Shaping a small binder for the flagellar chaperone FliS

The target is FliS from Chryseomicrobium aureum, a chaperone that assists the export of flagellin.

Target sequence: MYNASQIYQTNAVQTASPQELSLMLYNGCLKFIKLASRALEEKNIEQKHIHLVKAQAIITQFRITLDMDIPISKDLDALYMFINEKLIEANTTNNQETLALAEDLVRELRDTWKTMMTGTVTV

The starting design is a helical minibinder of 86 residues: SEEANKKFLEFLKKKLEESDDEDAEIKLAVVIMLSLLMGISADQIKDVFGLSDDKYKELLDNIDEDEAFDFIEDFNEMVEEYKEMQ

Backbone model:
């Protein structure tokens, strides 16, 4: 073993699947909601707003990707719309309980996605 | 449809070219990622953007998550603009 640079260069290049990219977006949405909750505790309204706008953009992206010809997409779209309504409400009212509801729903979606990745995505 | 996807991808390509900023490769990588998530095929993406297999893989493998998150809002606005033009 010669040096650390040689070790780093032997790492395999990672290939991101669409399923892993979606998981990254769910985790990002949860990150921004948690950061907004912390900003609210610190009374940093500007940072709370910045984080919530980013969380909403991720949810909007999920809505954009829905194939409305698939039967469950109507229910998913309604759920995404509800989540964004709660993020907007939390942003406007500075209400931690409203923000926590949105976080719980996004977490349930993320966890469901992870289950689908391990149980159904393999073919 | 493939024709609808091609038309959309060419719109995105034009929007990226108009921005003409230093973050062009980062924005291209995010556009590729989000187009894949919309169900557009990798072959069609590579064809419209003129990407070799190696370059395509390089762009996707080197996506920075924070930079991707910062661009999603802009991407969503491009999609809305495209829909209004249709």
């Amino acid at each position: 073993m010669y040096n650390a640079s040689q070790i780093y260069q032997t790492n395999a290049v990672q290939t991101a699947s669409p399923q892993e990219l979606s998981l990254m977006l769910y985790n990002g949405c949860l990150k921004f909601i948690k950061l907004a909750s912390r900003a609210l505790e610190e009374k940093n309204i500007e940072q709370k707003h910045i984080h919530l706008v980013k969380a909403q953009a991720i949810i909007t992206q999920f809505r954009i990707t829905l194939d409305m010809d698939i039967p469950i997409s109507k229910d998913l779209d309604a759920l995404y719309m509800f989540i964004n309504e709660k993020l907007i409400e939390a942003n406007t009212t500075n209400n931690q309980e409203t923000l926590a509801l949105a976080e719980d729903l996004v977490r349930e979606l993320r966890d469901t996605w992870k289950t689908m990745m391990t149980g159904t995505v393999t073919v | 449809s493939e024709e609808a996807n091609k038309k959309f991808l060419e719109f995105l390509k034009k929007k990226l070219e108009e921005s003409d900023d230093e973050d062009a490769e980062i924005k291209l990588a995010v556009v590729i990622m989000l187009s894949l998530l919309m169900g557009i095929s990798a072959d069609q993406i590579k064809d419209v953007f003129g990407l070799s297999d190696d370059k395509y893989k390089e762009l996707l493998d080197n996506i920075d998550e924070d930079e991707a998150f910062d661009f999603i809002e802009d991407f969503n606005e491009m999609v809305e603009e495209y829909k209004e033009m249709q």

The site on FliS is mostly helical. It includes a greasy stretch around Leu21, Met24, Leu25 and Phe32, a face running from Val53 to Thr65, the positive side chains of Lys31 and Lys54, and a loop from Val13 to Ala16. All structures and effects on binding described here are a prediction model's best guesses, and none has been measured.

The first variant gives the binder aspartate in place of Glu58, glutamine in place of Asn76 and glycine in place of Met78. It comes out ahead in the prediction and becomes the best design so far. Positions 58 and 78 make no lasting contact with FliS. Gln76, in the fifth helix, keeps asparagine's hydrogen bond to the target's Ala57 backbone and its packing against Thr60 and Ile64, and adds a hydrogen bond to Gln61. Its longer reach may help, though the three replacements share the credit.

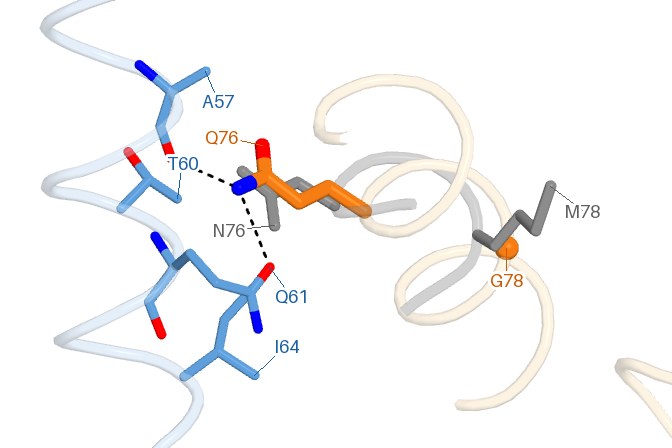
Gln76 and Gly78 in the binder with the target's Ala57, Thr60, Gln61 and Ile64, showing old side chains in gray, new ones in orange and target residues in blue. These views use one predicted model apiece and draw its polar contacts as dashes; some don't hold up in repeat predictions, and the text doesn't count them.

With glutamate in place of the binder's Lys6, the modelled interface deteriorates sharply. Neither side chain in this first-helix position holds on to FliS, yet the binder's Met33 loses the target's Met24, and Leu37 loses Pro18 and Ser22, while new contacts form around the target's Ile64. The charge reversal may shift how the binder sits.

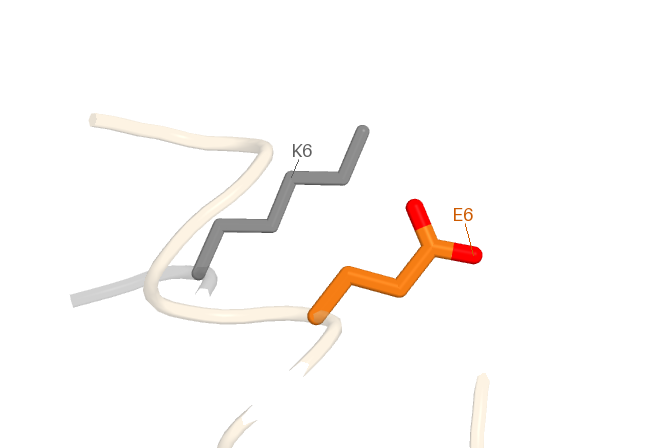
Glutamate in place of Lys6, with no target residue near enough to draw.

Glutamine in place of Phe71, in the binder's fifth helix, is superior by the score and is carried forward. Neither residue touches the target steadily. The binder's Met38 now reaches the target's Thr65, which suggests an indirect benefit.

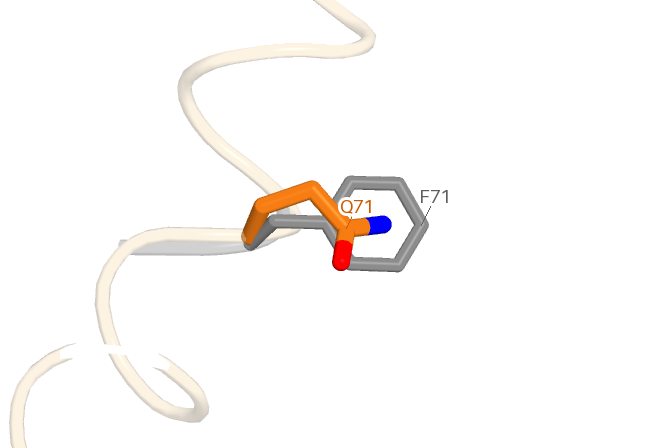
Glutamine in place of Phe71, with no FliS residue close by.

Next, the binder takes arginine in place of Met38 and isoleucine in place of Leu60. This variant falls far behind in the prediction, with no reliable placement on FliS. Met38, in the second helix, had rested against the target's Ile64 and Thr65, and Leu60, in the fourth, against Ala16. A charge beside greasy Ile64 is a plausible problem, but the isoleucine could also contribute.

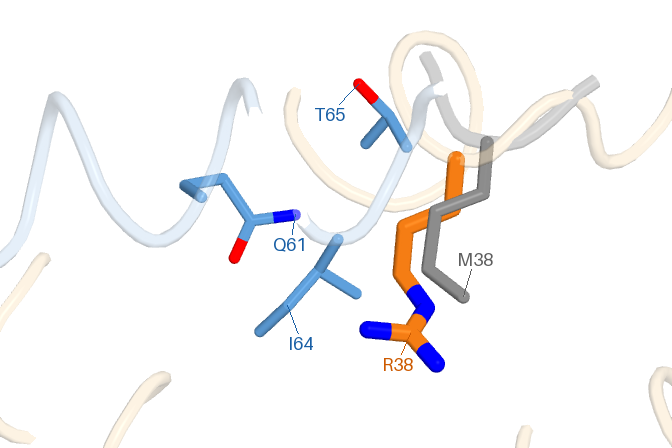
Arginine in place of Met38, with the target's Gln61, Ile64 and Thr65.

Another variant combines tyrosine in place of the binder's Leu34 with histidine in place of both Met38 and Phe69. It is predicted to bind much more weakly, and its position on FliS is uncertain. Leu34 had leaned on the target's Gln61, Met38 on Ile64 and Thr65, and Phe69 on Met24, Leu25, Gly28 and Phe32. All three replacements bring polar groups to nonpolar positions, so any could be responsible.

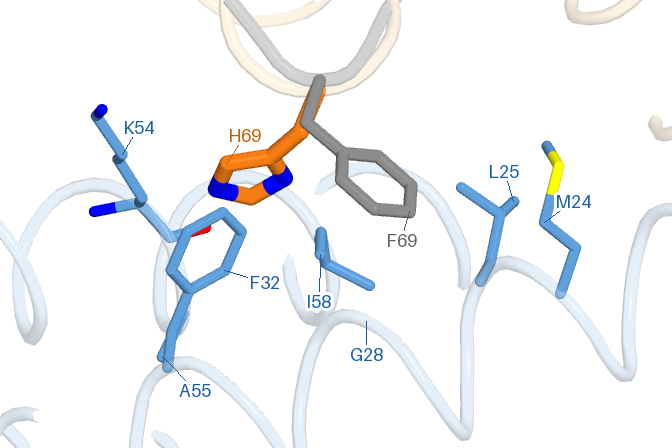
Histidine in place of Phe69, overlaid on the earlier design's pose, with target residues including Met24, Leu25, Gly28 and Phe32.

Phenylalanine in place of Lys27, in the binder's second helix, is markedly inferior by the score. Neither residue makes steady contact with FliS. The binder's Met38 slips off the target's Thr65, but that hardly explains so large a drop.

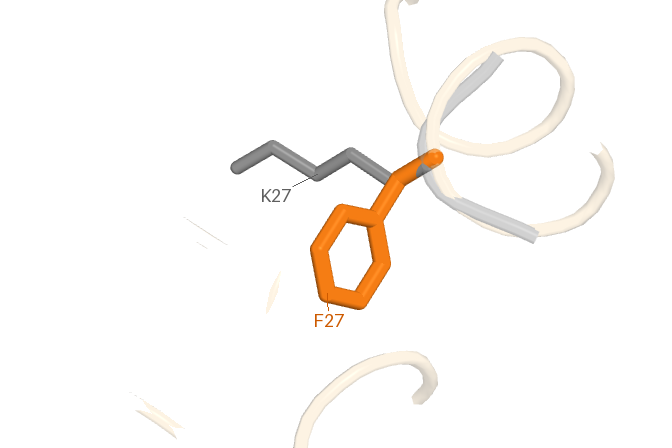
Phenylalanine in place of Lys27, too far from the target for any of its residues to appear.

When the binder has tryptophan in place of Leu37 and tyrosine in place of Glu73, the modelled interface deteriorates badly. No trustworthy arrangement of the pair emerges. Leu37, in the second helix, had nestled against the target's Pro18, Leu21 and Ser22, while Glu73 only grazed Val53 and Ala57. Tryptophan may be too bulky, although it is not tested alone.

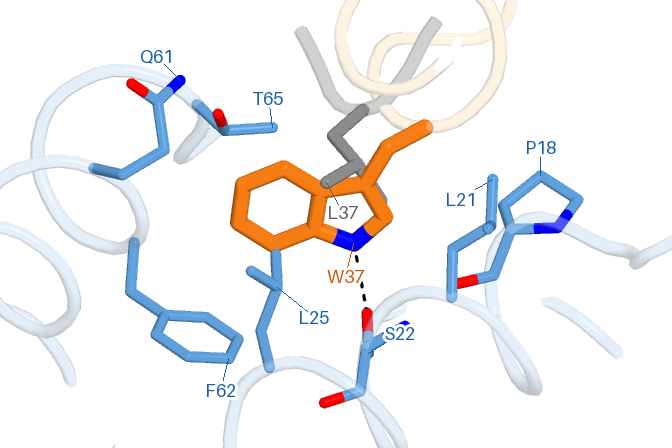
Tryptophan in place of Leu37, with target residues including Pro18, Leu21, Ser22 and Leu25.

A variant with aspartate in place of the binder's Glu73 and leucine in place of Phe75 comes out far behind in the prediction. The model cannot dock it with confidence. Glu73 had brushed the target's Val53 and Ala57, and Phe75 had covered Gln61. Both replacements are smaller, so this part of the fifth helix may lose needed reach.

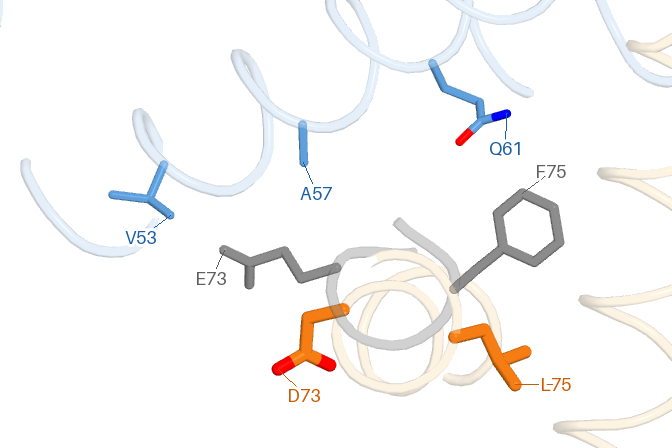
Aspartate in place of Glu73 and leucine in place of Phe75, laid onto the earlier design's pose beside the target's Val53, Ala57 and Gln61.

With phenylalanine in place of Leu37, the binder is predicted to bind more weakly. The ring keeps the target's Leu21 and Ser22, gives up Pro18, and reaches Leu25, Gln61, Phe62 and Thr65. Touching more of the target does not guarantee a better fit. Taken with the tryptophan variant, this suggests that the spot suits leucine better than a large, rigid ring.

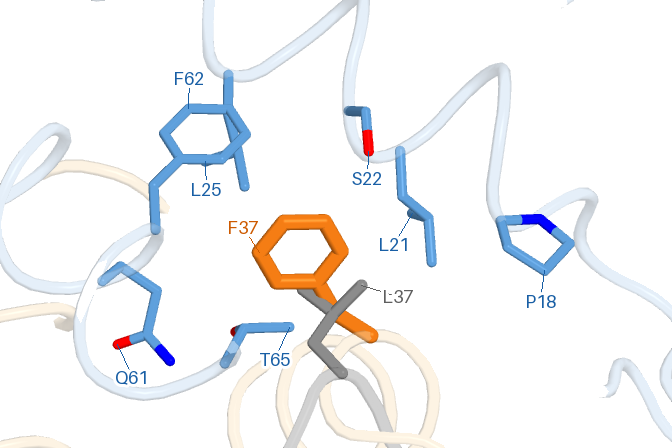
Phenylalanine in place of Leu37, among the target's Pro18, Leu21, Ser22, Leu25, Gln61, Phe62 and Thr65.

Lysine in place of the binder's Glu65 proves far inferior by the score. Both side chains lie against the target's Met24, so the contacts offer no explanation. Losing the negative charge may matter on a helix that faces lysines of FliS.

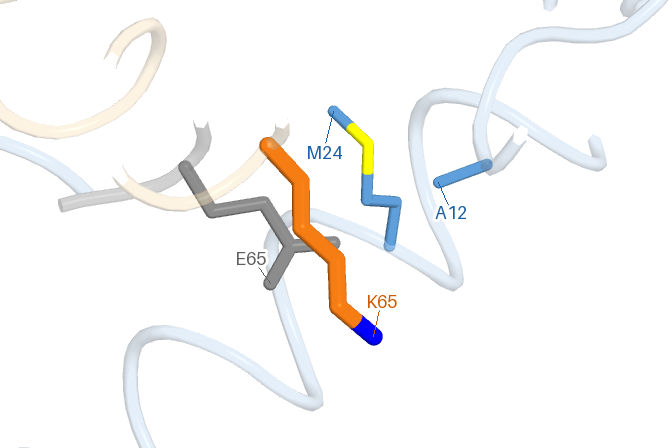
Lysine in place of Glu65, with the target's Ala12 and Met24.

In the binder's fourth helix, one variant puts tyrosine in place of Leu60 and glutamate in place of Asp61. The modelled interface deteriorates. Tyr60 extends leucine's contact with the target's Ala16 to Thr15 and Leu21, and forms a hydrogen bond to the Ala16 backbone. Glu61, however, loses aspartate's packing on Val13 and its hydrogen bond to Thr15, and Met38 lets go of the target's Thr65. These losses may outweigh the gains.

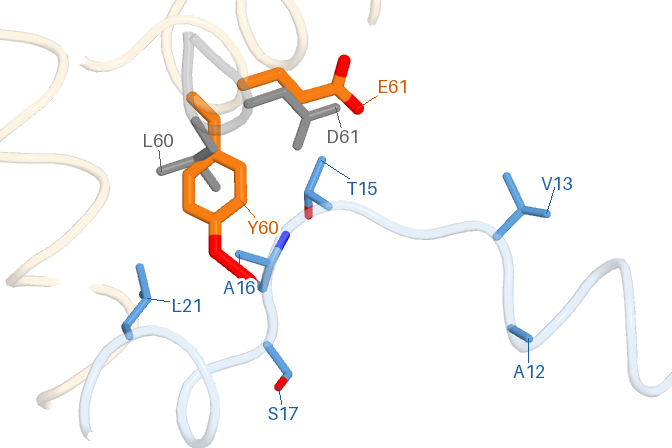
Tyrosine in place of Leu60 and glutamate in place of Asp61, with target residues including Val13, Thr15, Ala16 and Leu21.

Glutamate in place of Asp61, paired this time with methionine in place of Glu65, leaves the binder far behind in the prediction. Glu61 merely skims the target's Val13, Gln14 and Thr15, again without the hydrogen bond. Met65 stays on the target's Met24, but the binder's Met33 loses it. The loop may prefer the shorter acid, although this variant also removes the negative charge at position 65.

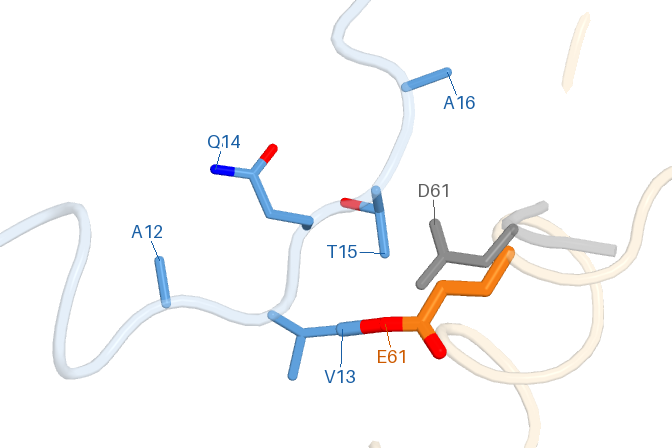
Glutamate in place of Asp61, beside the target's loop from Ala12 to Ala16.

The binder next receives lysine in place of Leu36, methionine in place of Ile72 and isoleucine in place of Gln76. It is predicted to bind far more weakly, and no dependable complex emerges. Leu36 had lightly touched the target's Ala16 and Leu21, and Ile72 had sat against Ala57. Isoleucine cannot make Gln76's hydrogen bonds to Ala57 and Gln61, and lysine brings charge to a greasy patch, so there are several possible causes.

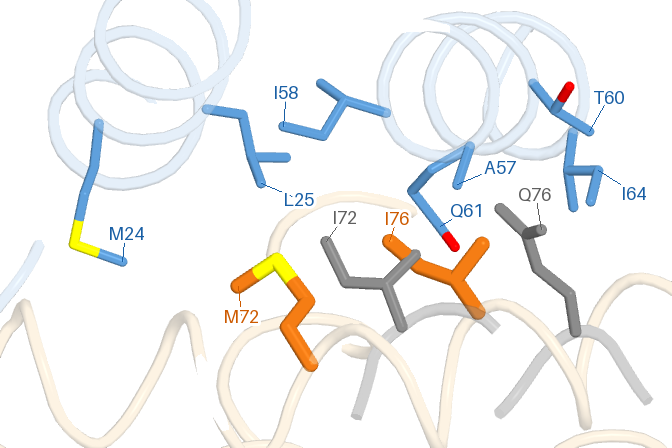
Isoleucine in place of Gln76 and methionine in place of Ile72, with target residues including Ala57, Thr60, Gln61 and Ile64.

Threonine in place of the binder's Asp66 makes the modelled interface deteriorate steeply. Aspartate formed a salt bridge with the target's Lys31, which the neutral threonine hardly reaches. With just one replacement, the lost charge pair is the likely cause.

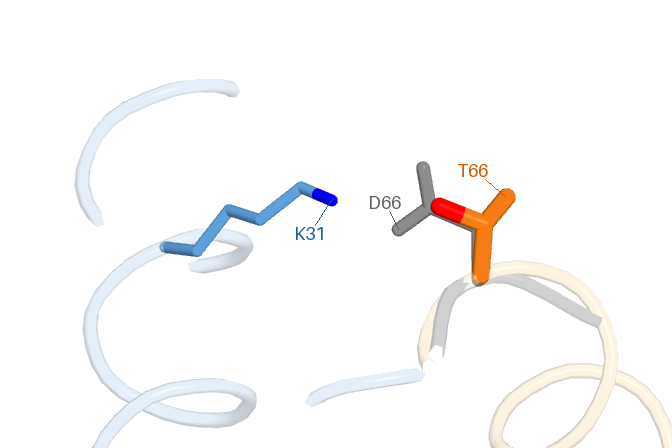
Threonine in place of Asp66, with the target's Lys31.

With phenylalanine in place of Leu12 and threonine in place of Ser35, the binder comes out ahead in the prediction, becoming the best design so far. These positions, in the first and second helices, have no steady contact with FliS before or after. The binder's Leu36 gains the target's Pro18, while Leu37 loses Ser22. Altered packing within the binder may be responsible, but neither replacement can be singled out.

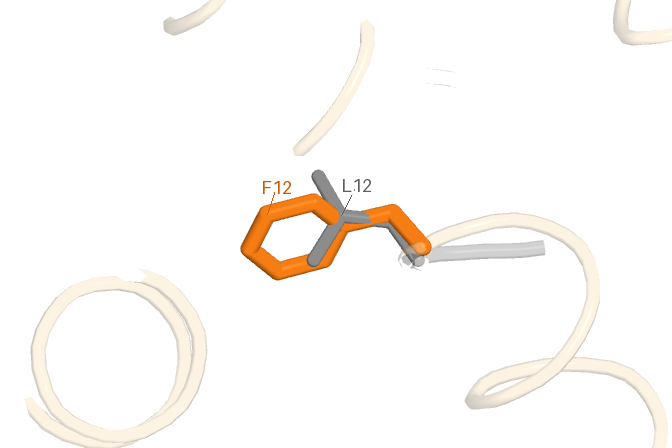
Phenylalanine in place of Leu12, with no target residue in range.

Valine in place of the binder's Met33, together with methionine in place of both Leu34 and Ile72, is greatly inferior by the score. The shorter Val33 keeps the target's Leu21 but loses Met24. Met34 still meets Gln61, and Met72 trades Ala57 for Ile58 and Gln61. The binder's Leu36 and Leu37 both leave Pro18, and Phe69 leaves Met24, suggesting that the combination loosens the greasy centre of the interface.

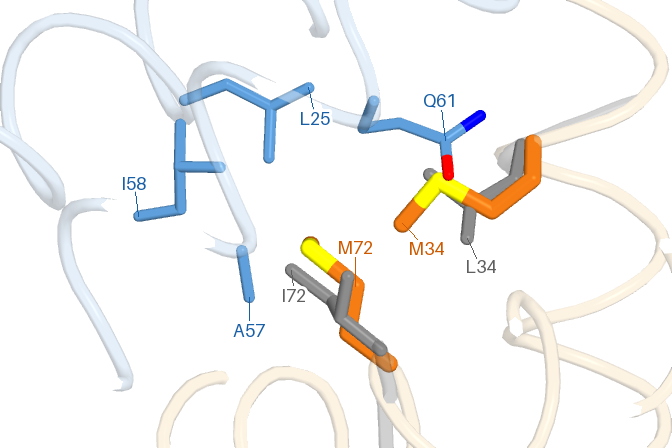
Methionine in place of both Ile72 and Leu34, with the target's Leu25, Ala57, Ile58 and Gln61.

The best design overall carries Phe12, Thr35, Asp58, Gln71, Gln76 and Gly78. It is far superior to the start by the score, and its interface is predicted with confidence.

Final sequence: SEEANKKFLEFFKKKLEESDDEDAEIKLAVVIMLTLLMGISADQIKDVFGLSDDKYKDLLDNIDEDEAFDQIEDFQEGVEEYKEMQ

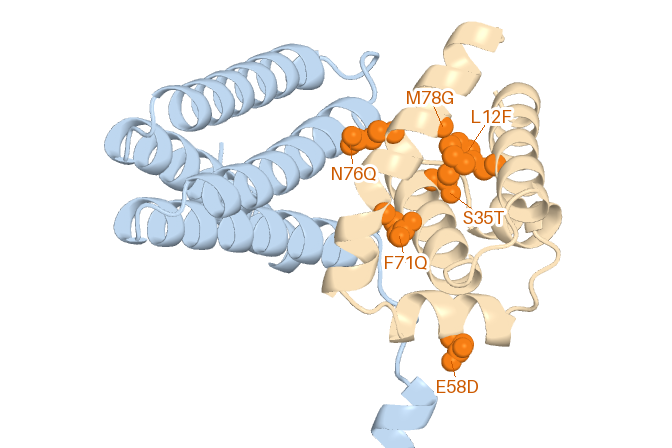
The final complex, with FliS in pale blue, the binder in pale orange and side chains that differ from the start as orange spheres.

For FliS, the predictions favor a nonpolar centre supplied by the binder's second and fifth helices. Met33, Leu36 and Leu37 cover the target's Pro18, Leu21 and Met24, Met38 meets Ile64 and Thr65, and Phe69 spreads over the patch around Leu25 and Phe32. Leu34 and Phe75 rest on the target's Gln61, and Ile72 on Ala57.

Around that centre, they favor acids at binder positions 66 and 70, paired with the target's Lys31 and Lys54, along with glutamate at 65, a short aspartate at 61 by the loop, and glutamine at 76 for hydrogen bonds to Ala57 and Gln61. They disfavor large rings at 37, loss of the charge at 65 or 66, and combinations that put polar groups into the greasy centre. Positions off the interface deserve care too, since replacements there move the prediction in both directions.